# Single edits to a nanobody against an Hpt domain-containing protein

The target was an Hpt domain-containing protein from Oceanospirillaceae.

Target sequence: MKLQDHFDSESLDILRDVMDDEFDDLITLFVNDSESRLPKMNAAWVQQDVAGLGNLSHSFKGASGNVCAAALSHCNKELEDFLRDKEADDVDWTEARQLLAAINQEFAAVKECIQRHFH

Starting nanobody (numbered sequentially, not by an antibody scheme): DVQLVESGGGLVQPGGSLRLSCAASGRIFSVTVMGWFRQAPGKEREFVVAISRRGKTDDAVSLEGRFTISRDNAKNTVYLQINSLRPEDTAVYYCASLIGPLLDGVRDEGYYDYWGQGTLVTVSS

Predicted starting complex, target first:
Amino acid sequence: MKLQDHFDSESLDILRDVMDDEFDDLITLFVNDSESRLPKMNAAWVQQDVAGLGNLSHSFKGASGNVCAAALSHCNKELEDFLRDKEADDVDWTEARQLLAAINQEFAAVKECIQRHFH
Amino acid sequence: DVQLVESGGGLVQPGGSLRLSCAASGRIFSVTVMGWFRQAPGKEREFVVAISRRGKTDDAVSLEGRFTISRDNAKNTVYLQINSLRPEDTAVYYCASLIGPLLDGVRDEGYYDYWGQGTLVTVSS
């Protein structure tokens, strides 16, 4: 598993310098927050809640970017863009599920990458 | 879990001052940006000011420097000092936090994942 496939490694080096001894606390907060967010995204998909799912993907995109998880941020941007300006009846919910699955897969990869490279 | 609790709202006369507090739970305080938003009756919620963990600030230009954010790391608390109050400052004021150390994107309320319940500030006319 390569760090560069999931993280912007140059930005990550800068983040480590900025955060110093608080870096691990930031990463722990991000992982815990992400783990609580994904069930909410799944529930929003089940309920066809376009606004809720869009808001969750928007904030997840932001949080992922702030910890330099560039691939995860991109996956959330794709779901956000897919949902933008749509009503529930206009959404292809099979494609929304595929985009949500990509987010889940990338987060799992991010966690493994953290385990292998951040310790 | 992350919890944010605002306090200090109330009724104040024009030209007066008020200090709002936001107590943050857990370790969130040391690794997040803290911000204040407000929502006046019938209006959308708007950005007021934010402070990074190291004390750097970003404030809305339209508020003309009347709003000052500060932080007390020992108490895990941020403060909003509001001076020269005007009737148009009447609003519910919300404390919020954003995961990350820098002020990039802090004006976008959609990036804030944790919000307090709000505290009402009423400026008499």

All structures and binding changes were computed predictions, not laboratory measurements.

## 1. Tyr111Pro

Tyr111Pro, in the binder's CDR3, was predicted to impair binding severely relative to the starting design, which served as the reference. The tyrosine had rested against target His58, Lys61 and Gly62, whereas the proline design could not be placed reliably. Proline has no aromatic face and restricts the backbone, so lost packing or a distorted loop may have been responsible.

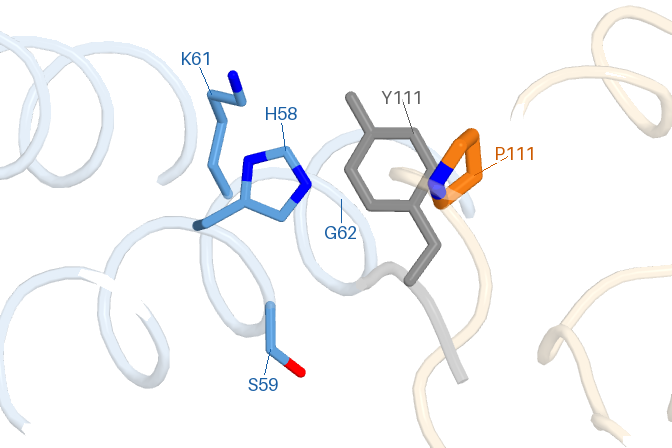
Tyr111Pro with target His58, Ser59, Lys61 and Gly62, showing the old side chain in gray, the new one in orange and target residues in blue. Here and below, any dashes link polar atoms that lie close in one sampled model; the text goes by what most predictions agree on, which may be fewer bonds.

## 2. Leu102Ser

Predicted affinity fell with the CDR3 edit Leu102Ser, and the reference was kept. Neither leucine nor serine made consistent contact with the target, so the contacts did not explain the decline.

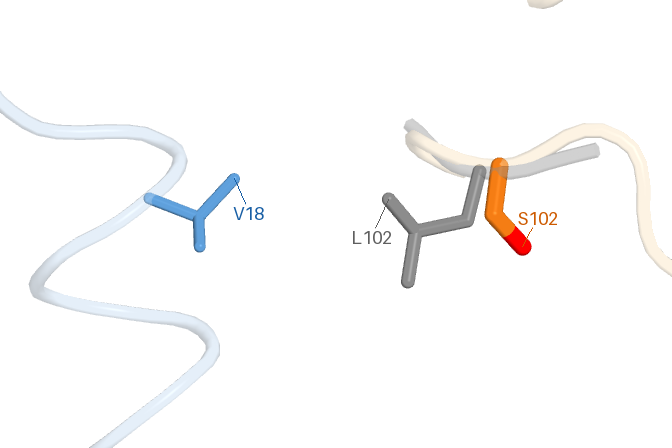
Leu102Ser shown with target Val18.

## 3. Arg27Met

In CDR1, Arg27Met lowered predicted affinity sharply and was discarded. The arginine had formed a salt bridge with target Asp25, and with methionine the modelled binding mode became uncertain. Methionine is long and flexible but uncharged, which suggested that the charge pair helped to position the reference.

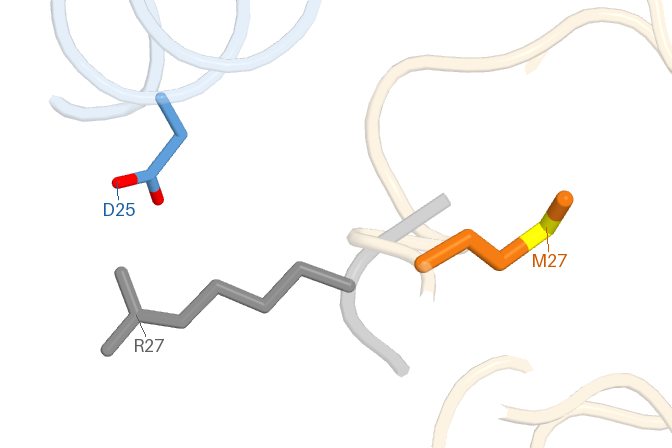
Arg27Met shown with target Asp25.

## 4. Gly110Val

The CDR3 edit Gly110Val was predicted to impair binding greatly and was not retained. The glycine had only grazed target His58 and Ser59, yet the valine design had no dependable bound structure. A branched side chain may have crowded this helix or disfavored a loop conformation accessible to glycine.

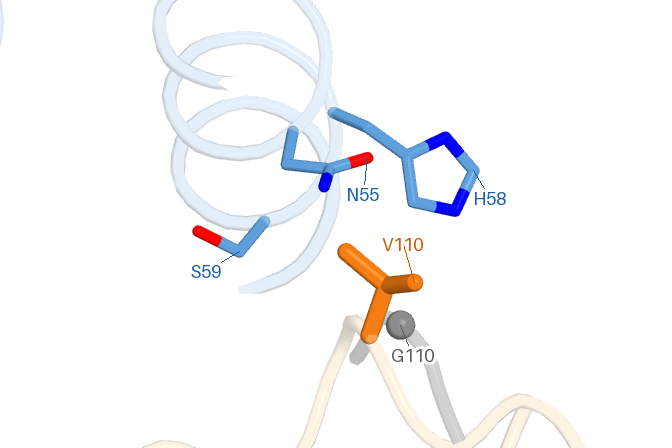
Gly110Val beside target Asn55, His58 and Ser59.

## 5. Leu102Glu

Leu102Glu left predicted affinity essentially unchanged, so the reference stood. Unlike the CDR3 leucine, the glutamate brushed target Val18. Elsewhere, binder Val31 lost its packing against target Asp25, and binder Pro101 lost its packing against Val18. Because a charged residue was tolerated here, a simple need for hydrophobicity could not account for the earlier serine result.

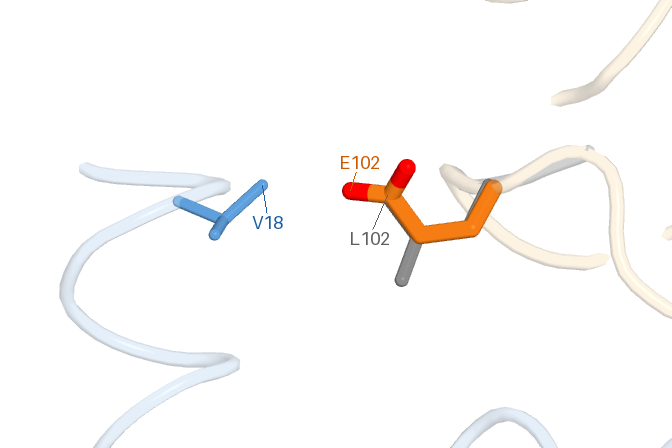
Leu102Glu shown with target Val18.

## 6. Pro101Lys

A large fall in predicted affinity followed Pro101Lys in CDR3, and the edit was dropped. The proline had nestled against target Leu15, Val18 and Met19, while the lysine design gave no trustworthy complex. A charged, flexible side chain was probably a poor match for this nonpolar patch, and the loop also lost the rigidity of the proline ring.

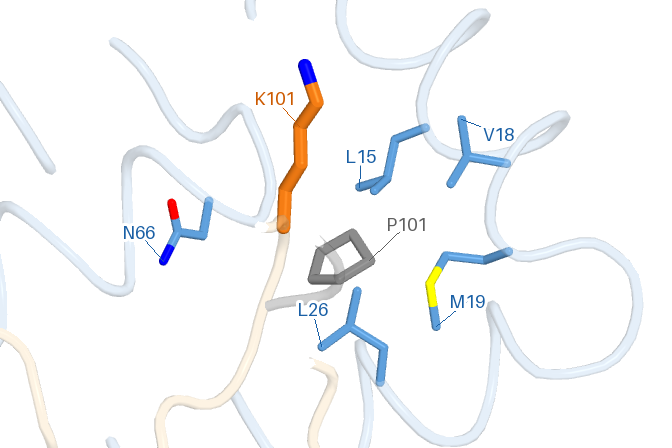
Pro101Lys laid onto the reference pose, with target Leu15, Val18, Met19, Leu26 and Asn66.

## 7. Pro101Leu

Pro101Leu was predicted to impair binding severely and was not carried forward. Leucine is chemically compatible with target Leu15, Val18 and Met19, the partners of this CDR3 proline, but the design's position on the target was unresolved. Together with the lysine result, this suggested that the site depended on proline's compact shape or backbone constraint, beyond hydrophobicity alone.

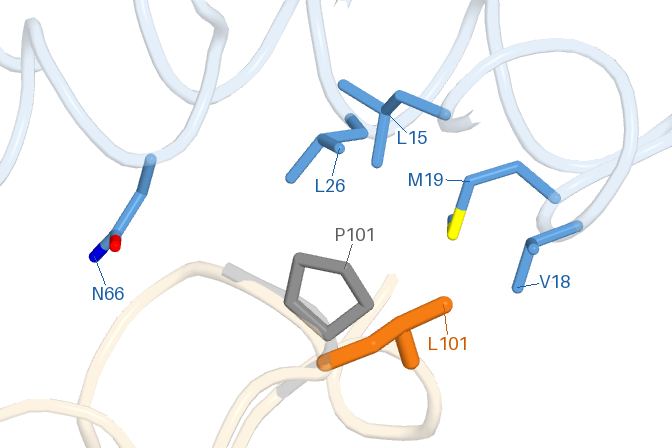
Pro101Leu among target Leu15, Val18, Met19, Leu26 and Asn66.

## 8. Leu98Phe

With Leu98Phe, in CDR3, predicted affinity fell steeply, and the reference remained in place. The leucine had made only marginal contact with target Asn66, and no credible binding mode emerged with phenylalanine. So light a contact did not explain the loss, although the larger ring may have disturbed the loop's own packing.

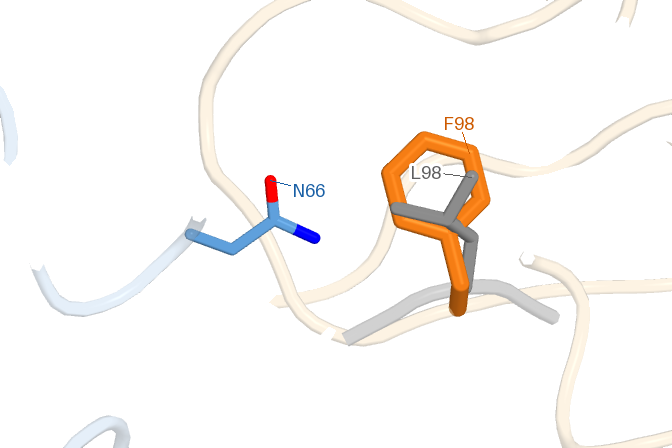
Leu98Phe shown with target Asn66.

## 9. Arg54Lys

The CDR2 edit Arg54Lys had no appreciable effect on predicted affinity and was not adopted. The arginine had skimmed target Val18, whereas lysine kept the positive charge but made no persistent contact. The original interaction apparently contributed little.

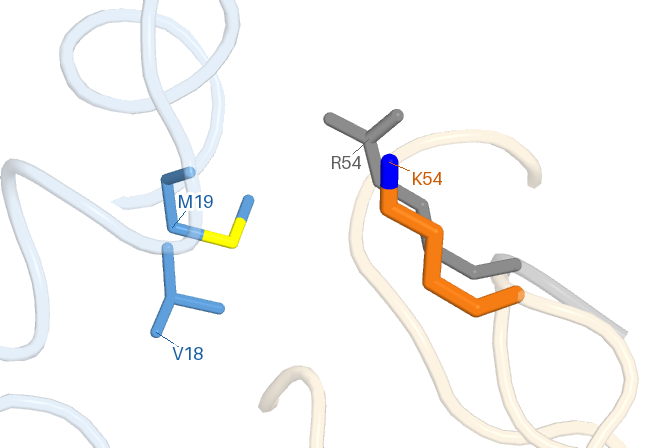
Arg54Lys shown with target Val18 and Met19.

## 10. Tyr111Trp

Tyr111Trp was predicted to impair binding and was set aside. The tryptophan in CDR3 still lay against target His58 and Gly62 but lacked tyrosine's contact with Lys61. The penalty was smaller than with proline, consistent with a site that favored an aromatic face and fitted tyrosine better than the bulkier indole.

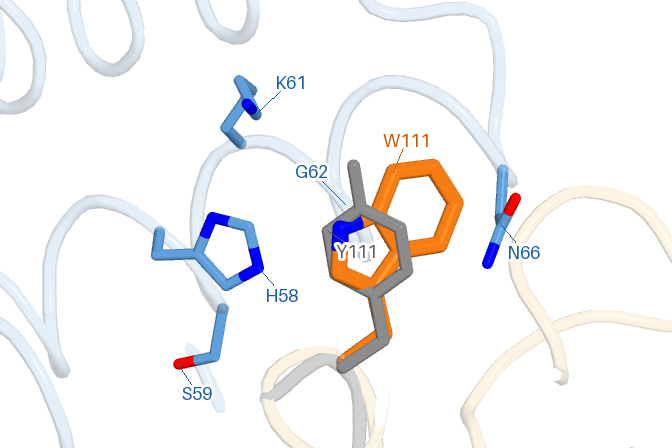
Tyr111Trp beside target His58, Ser59, Lys61, Gly62 and Asn66.

## 11. Arg54Met

Predicted affinity stayed about level with Arg54Met, and the reference was retained. Methionine lost arginine's faint contact with target Val18 and established no lasting replacement. Since both lysine and a neutral residue were tolerated, this CDR2 position did not appear to need a positive charge.

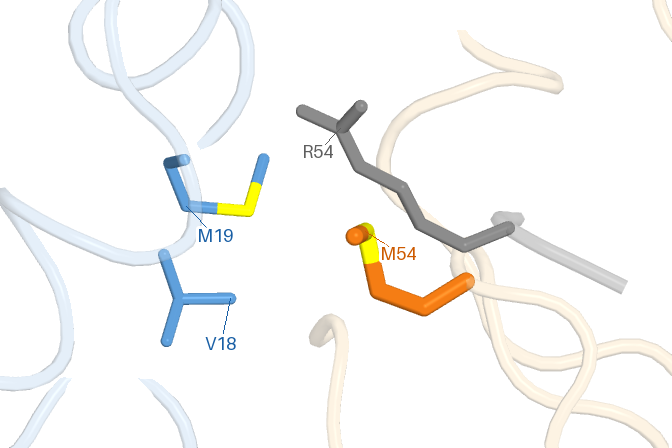
Arg54Met shown with target Val18 and Met19.

## 12. Thr32Tyr

Thr32Tyr, in CDR1, lowered predicted affinity and was not kept. Tyrosine pressed against target Leu29, which threonine had only just reached, but the neighboring binder residue Val31 lost its contacts with target Asp25 and Leu26. The large ring may have displaced CDR1, gaining its own contact at the expense of more useful packing.

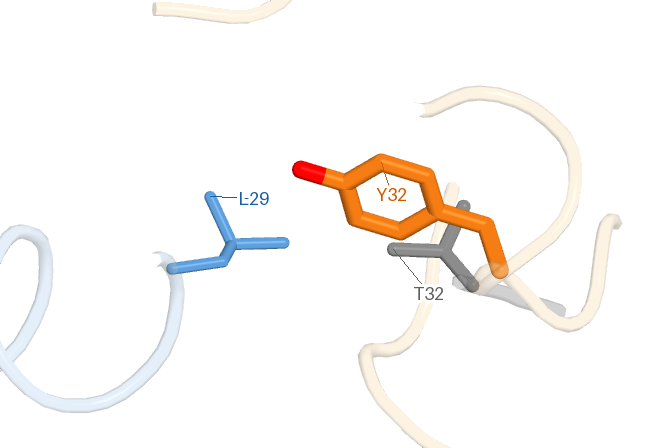
Thr32Tyr shown with target Leu29.

## 13. Ile99Arg

The CDR3 edit Ile99Arg was predicted to impair binding heavily, leaving the reference unchanged. Isoleucine had fitted against target Leu29 and Asp33 while its backbone hydrogen-bonded to target Asn66. The arginine design could not be docked with any certainty. Although arginine could in principle pair with Asp33, its length and charge probably suited this partly nonpolar site poorly.

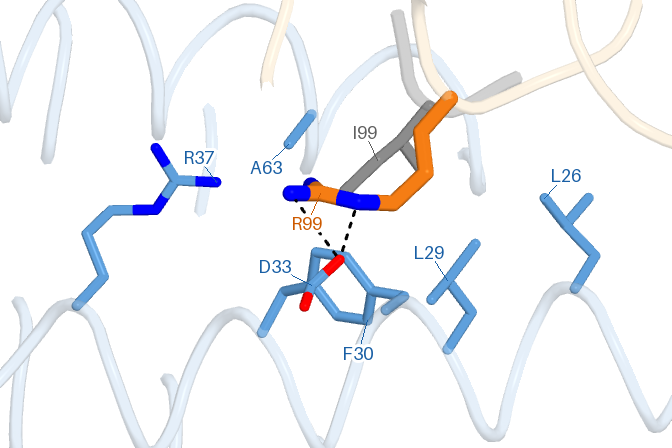
Ile99Arg among target Leu26, Leu29, Phe30, Asp33, Arg37 and Ala63.

## 14. Gly110Thr

Predicted affinity fell sharply with Gly110Thr, which was discarded. In place of the CDR3 glycine's light contact with target His58 and Ser59, threonine gave an ill-defined complex. Threonine resembles valine in shape but carries a hydroxyl, so their shared outcome pointed to limited space or backbone geometry rather than polarity.

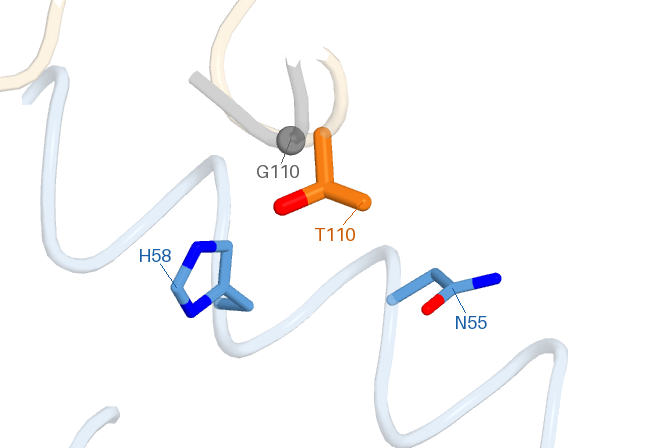
Gly110Thr beside target Asn55 and His58.

## 15. Asp113Gln

Asp113Gln, in CDR3, was predicted to improve binding, and this design became the reference. The aspartate had formed a salt bridge with target Arg37 and a hydrogen bond with target Ser59, but it also sat close to the like-charged target Asp33. Glutamine gave up the salt bridge and hydrogen-bonded to the Ser59 backbone, while binder Tyr114 gained packing against Asp33. Relief of charge repulsion, together with this closer fit, probably outweighed the lost ion pair.

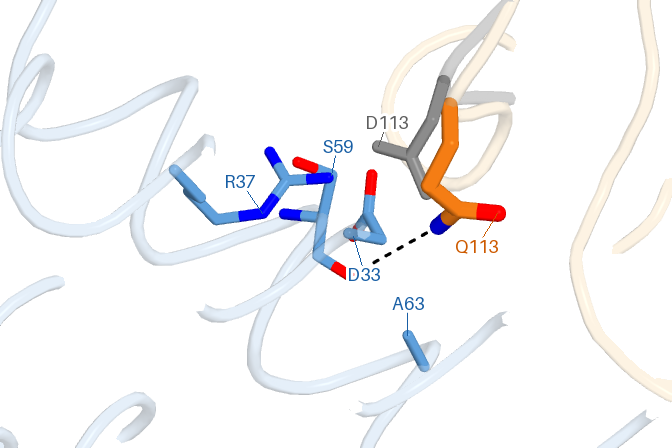
Asp113Gln among target Asp33, Arg37, Ser59 and Ala63.

## 16. Leu102Phe

Predicted affinity rose when Leu102Phe was added to the reference carrying Gln113, and the edit was kept. Whereas the CDR3 leucine had not consistently engaged the target, phenylalanine lay against target Val18. Binder Tyr114 also gained contact with target Leu29. The ring probably extended the nonpolar interface in a way that leucine, serine and glutamate had not, although those two polar edits were assessed without Gln113.

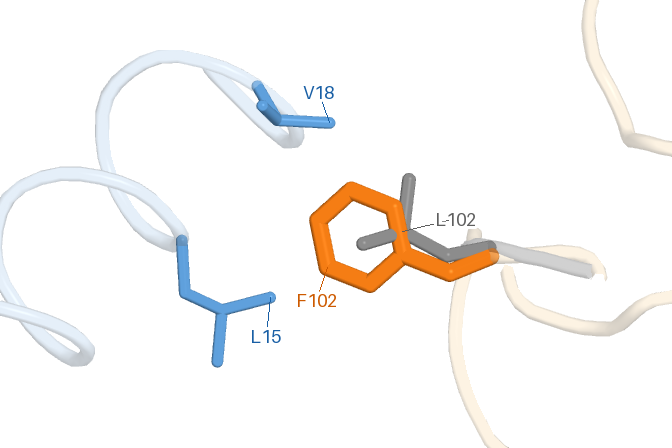
Leu102Phe shown with target Leu15 and Val18.

## Final design

The best design carried Leu102Phe + Asp113Gln. Its predicted affinity was far higher than that of the starting nanobody, and its interface was modelled with confidence.

Final sequence: DVQLVESGGGLVQPGGSLRLSCAASGRIFSVTVMGWFRQAPGKEREFVVAISRRGKTDDAVSLEGRFTISRDNAKNTVYLQINSLRPEDTAVYYCASLIGPFLDGVRDEGYYQYWGQGTLVTVSS

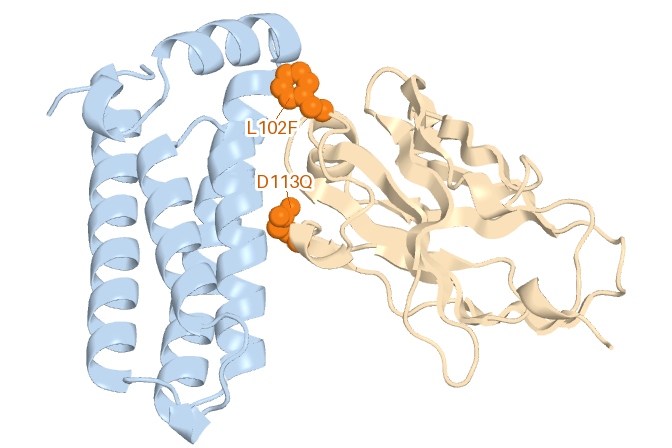
The whole final complex, with the target in pale blue, the binder in pale orange and the side chains changed by Leu102Phe + Asp113Gln as orange spheres.

## What the predictions favored

The predictions favored closely fitting nonpolar side chains against the target's helices. Binder Pro101 met target Leu15, Val18 and Met19, with the aromatic Phe102 adding to the cover of Val18. The small, branched binder Val31 contacted target Met19, Asp25, Leu26 and Leu29. Binder Ile99 sat against target Leu29 and Asp33 and kept its backbone hydrogen bond to Asn66, while binder Tyr111 lay over target His58 and Gly62.

Near target Asp33, a neutral polar residue was preferred to an acid. In the final model, binder Gln113 contacted target Asp33 and Ala63 and hydrogen-bonded to the Ser59 backbone. Binder Tyr114 rested on Leu29 and Asp33 and hydrogen-bonded to the latter.

Charged residues also had a place. Binder Arg53 paired with target Glu22, contacted Met19 and hydrogen-bonded to the Val18 backbone, and binder Asp108 hydrogen-bonded to target His58, although neither was tested by an edit. Arginine was strongly preferred to methionine at binder position 27, but its initial salt bridge to target Asp25 was not among the final contacts, leaving its role uncertain.

On the binder, the predictions argued against replacing Pro101 or Tyr111, putting a long charged residue at 99, branched side chains at 110, bulky rings at 32 or 98, and serine at 102. Position 54 tolerated both substitutions tried. Light contact alone did not mark a position as free to change, since Gly110 and Leu98 scarcely met the target yet were highly sensitive to the edits made.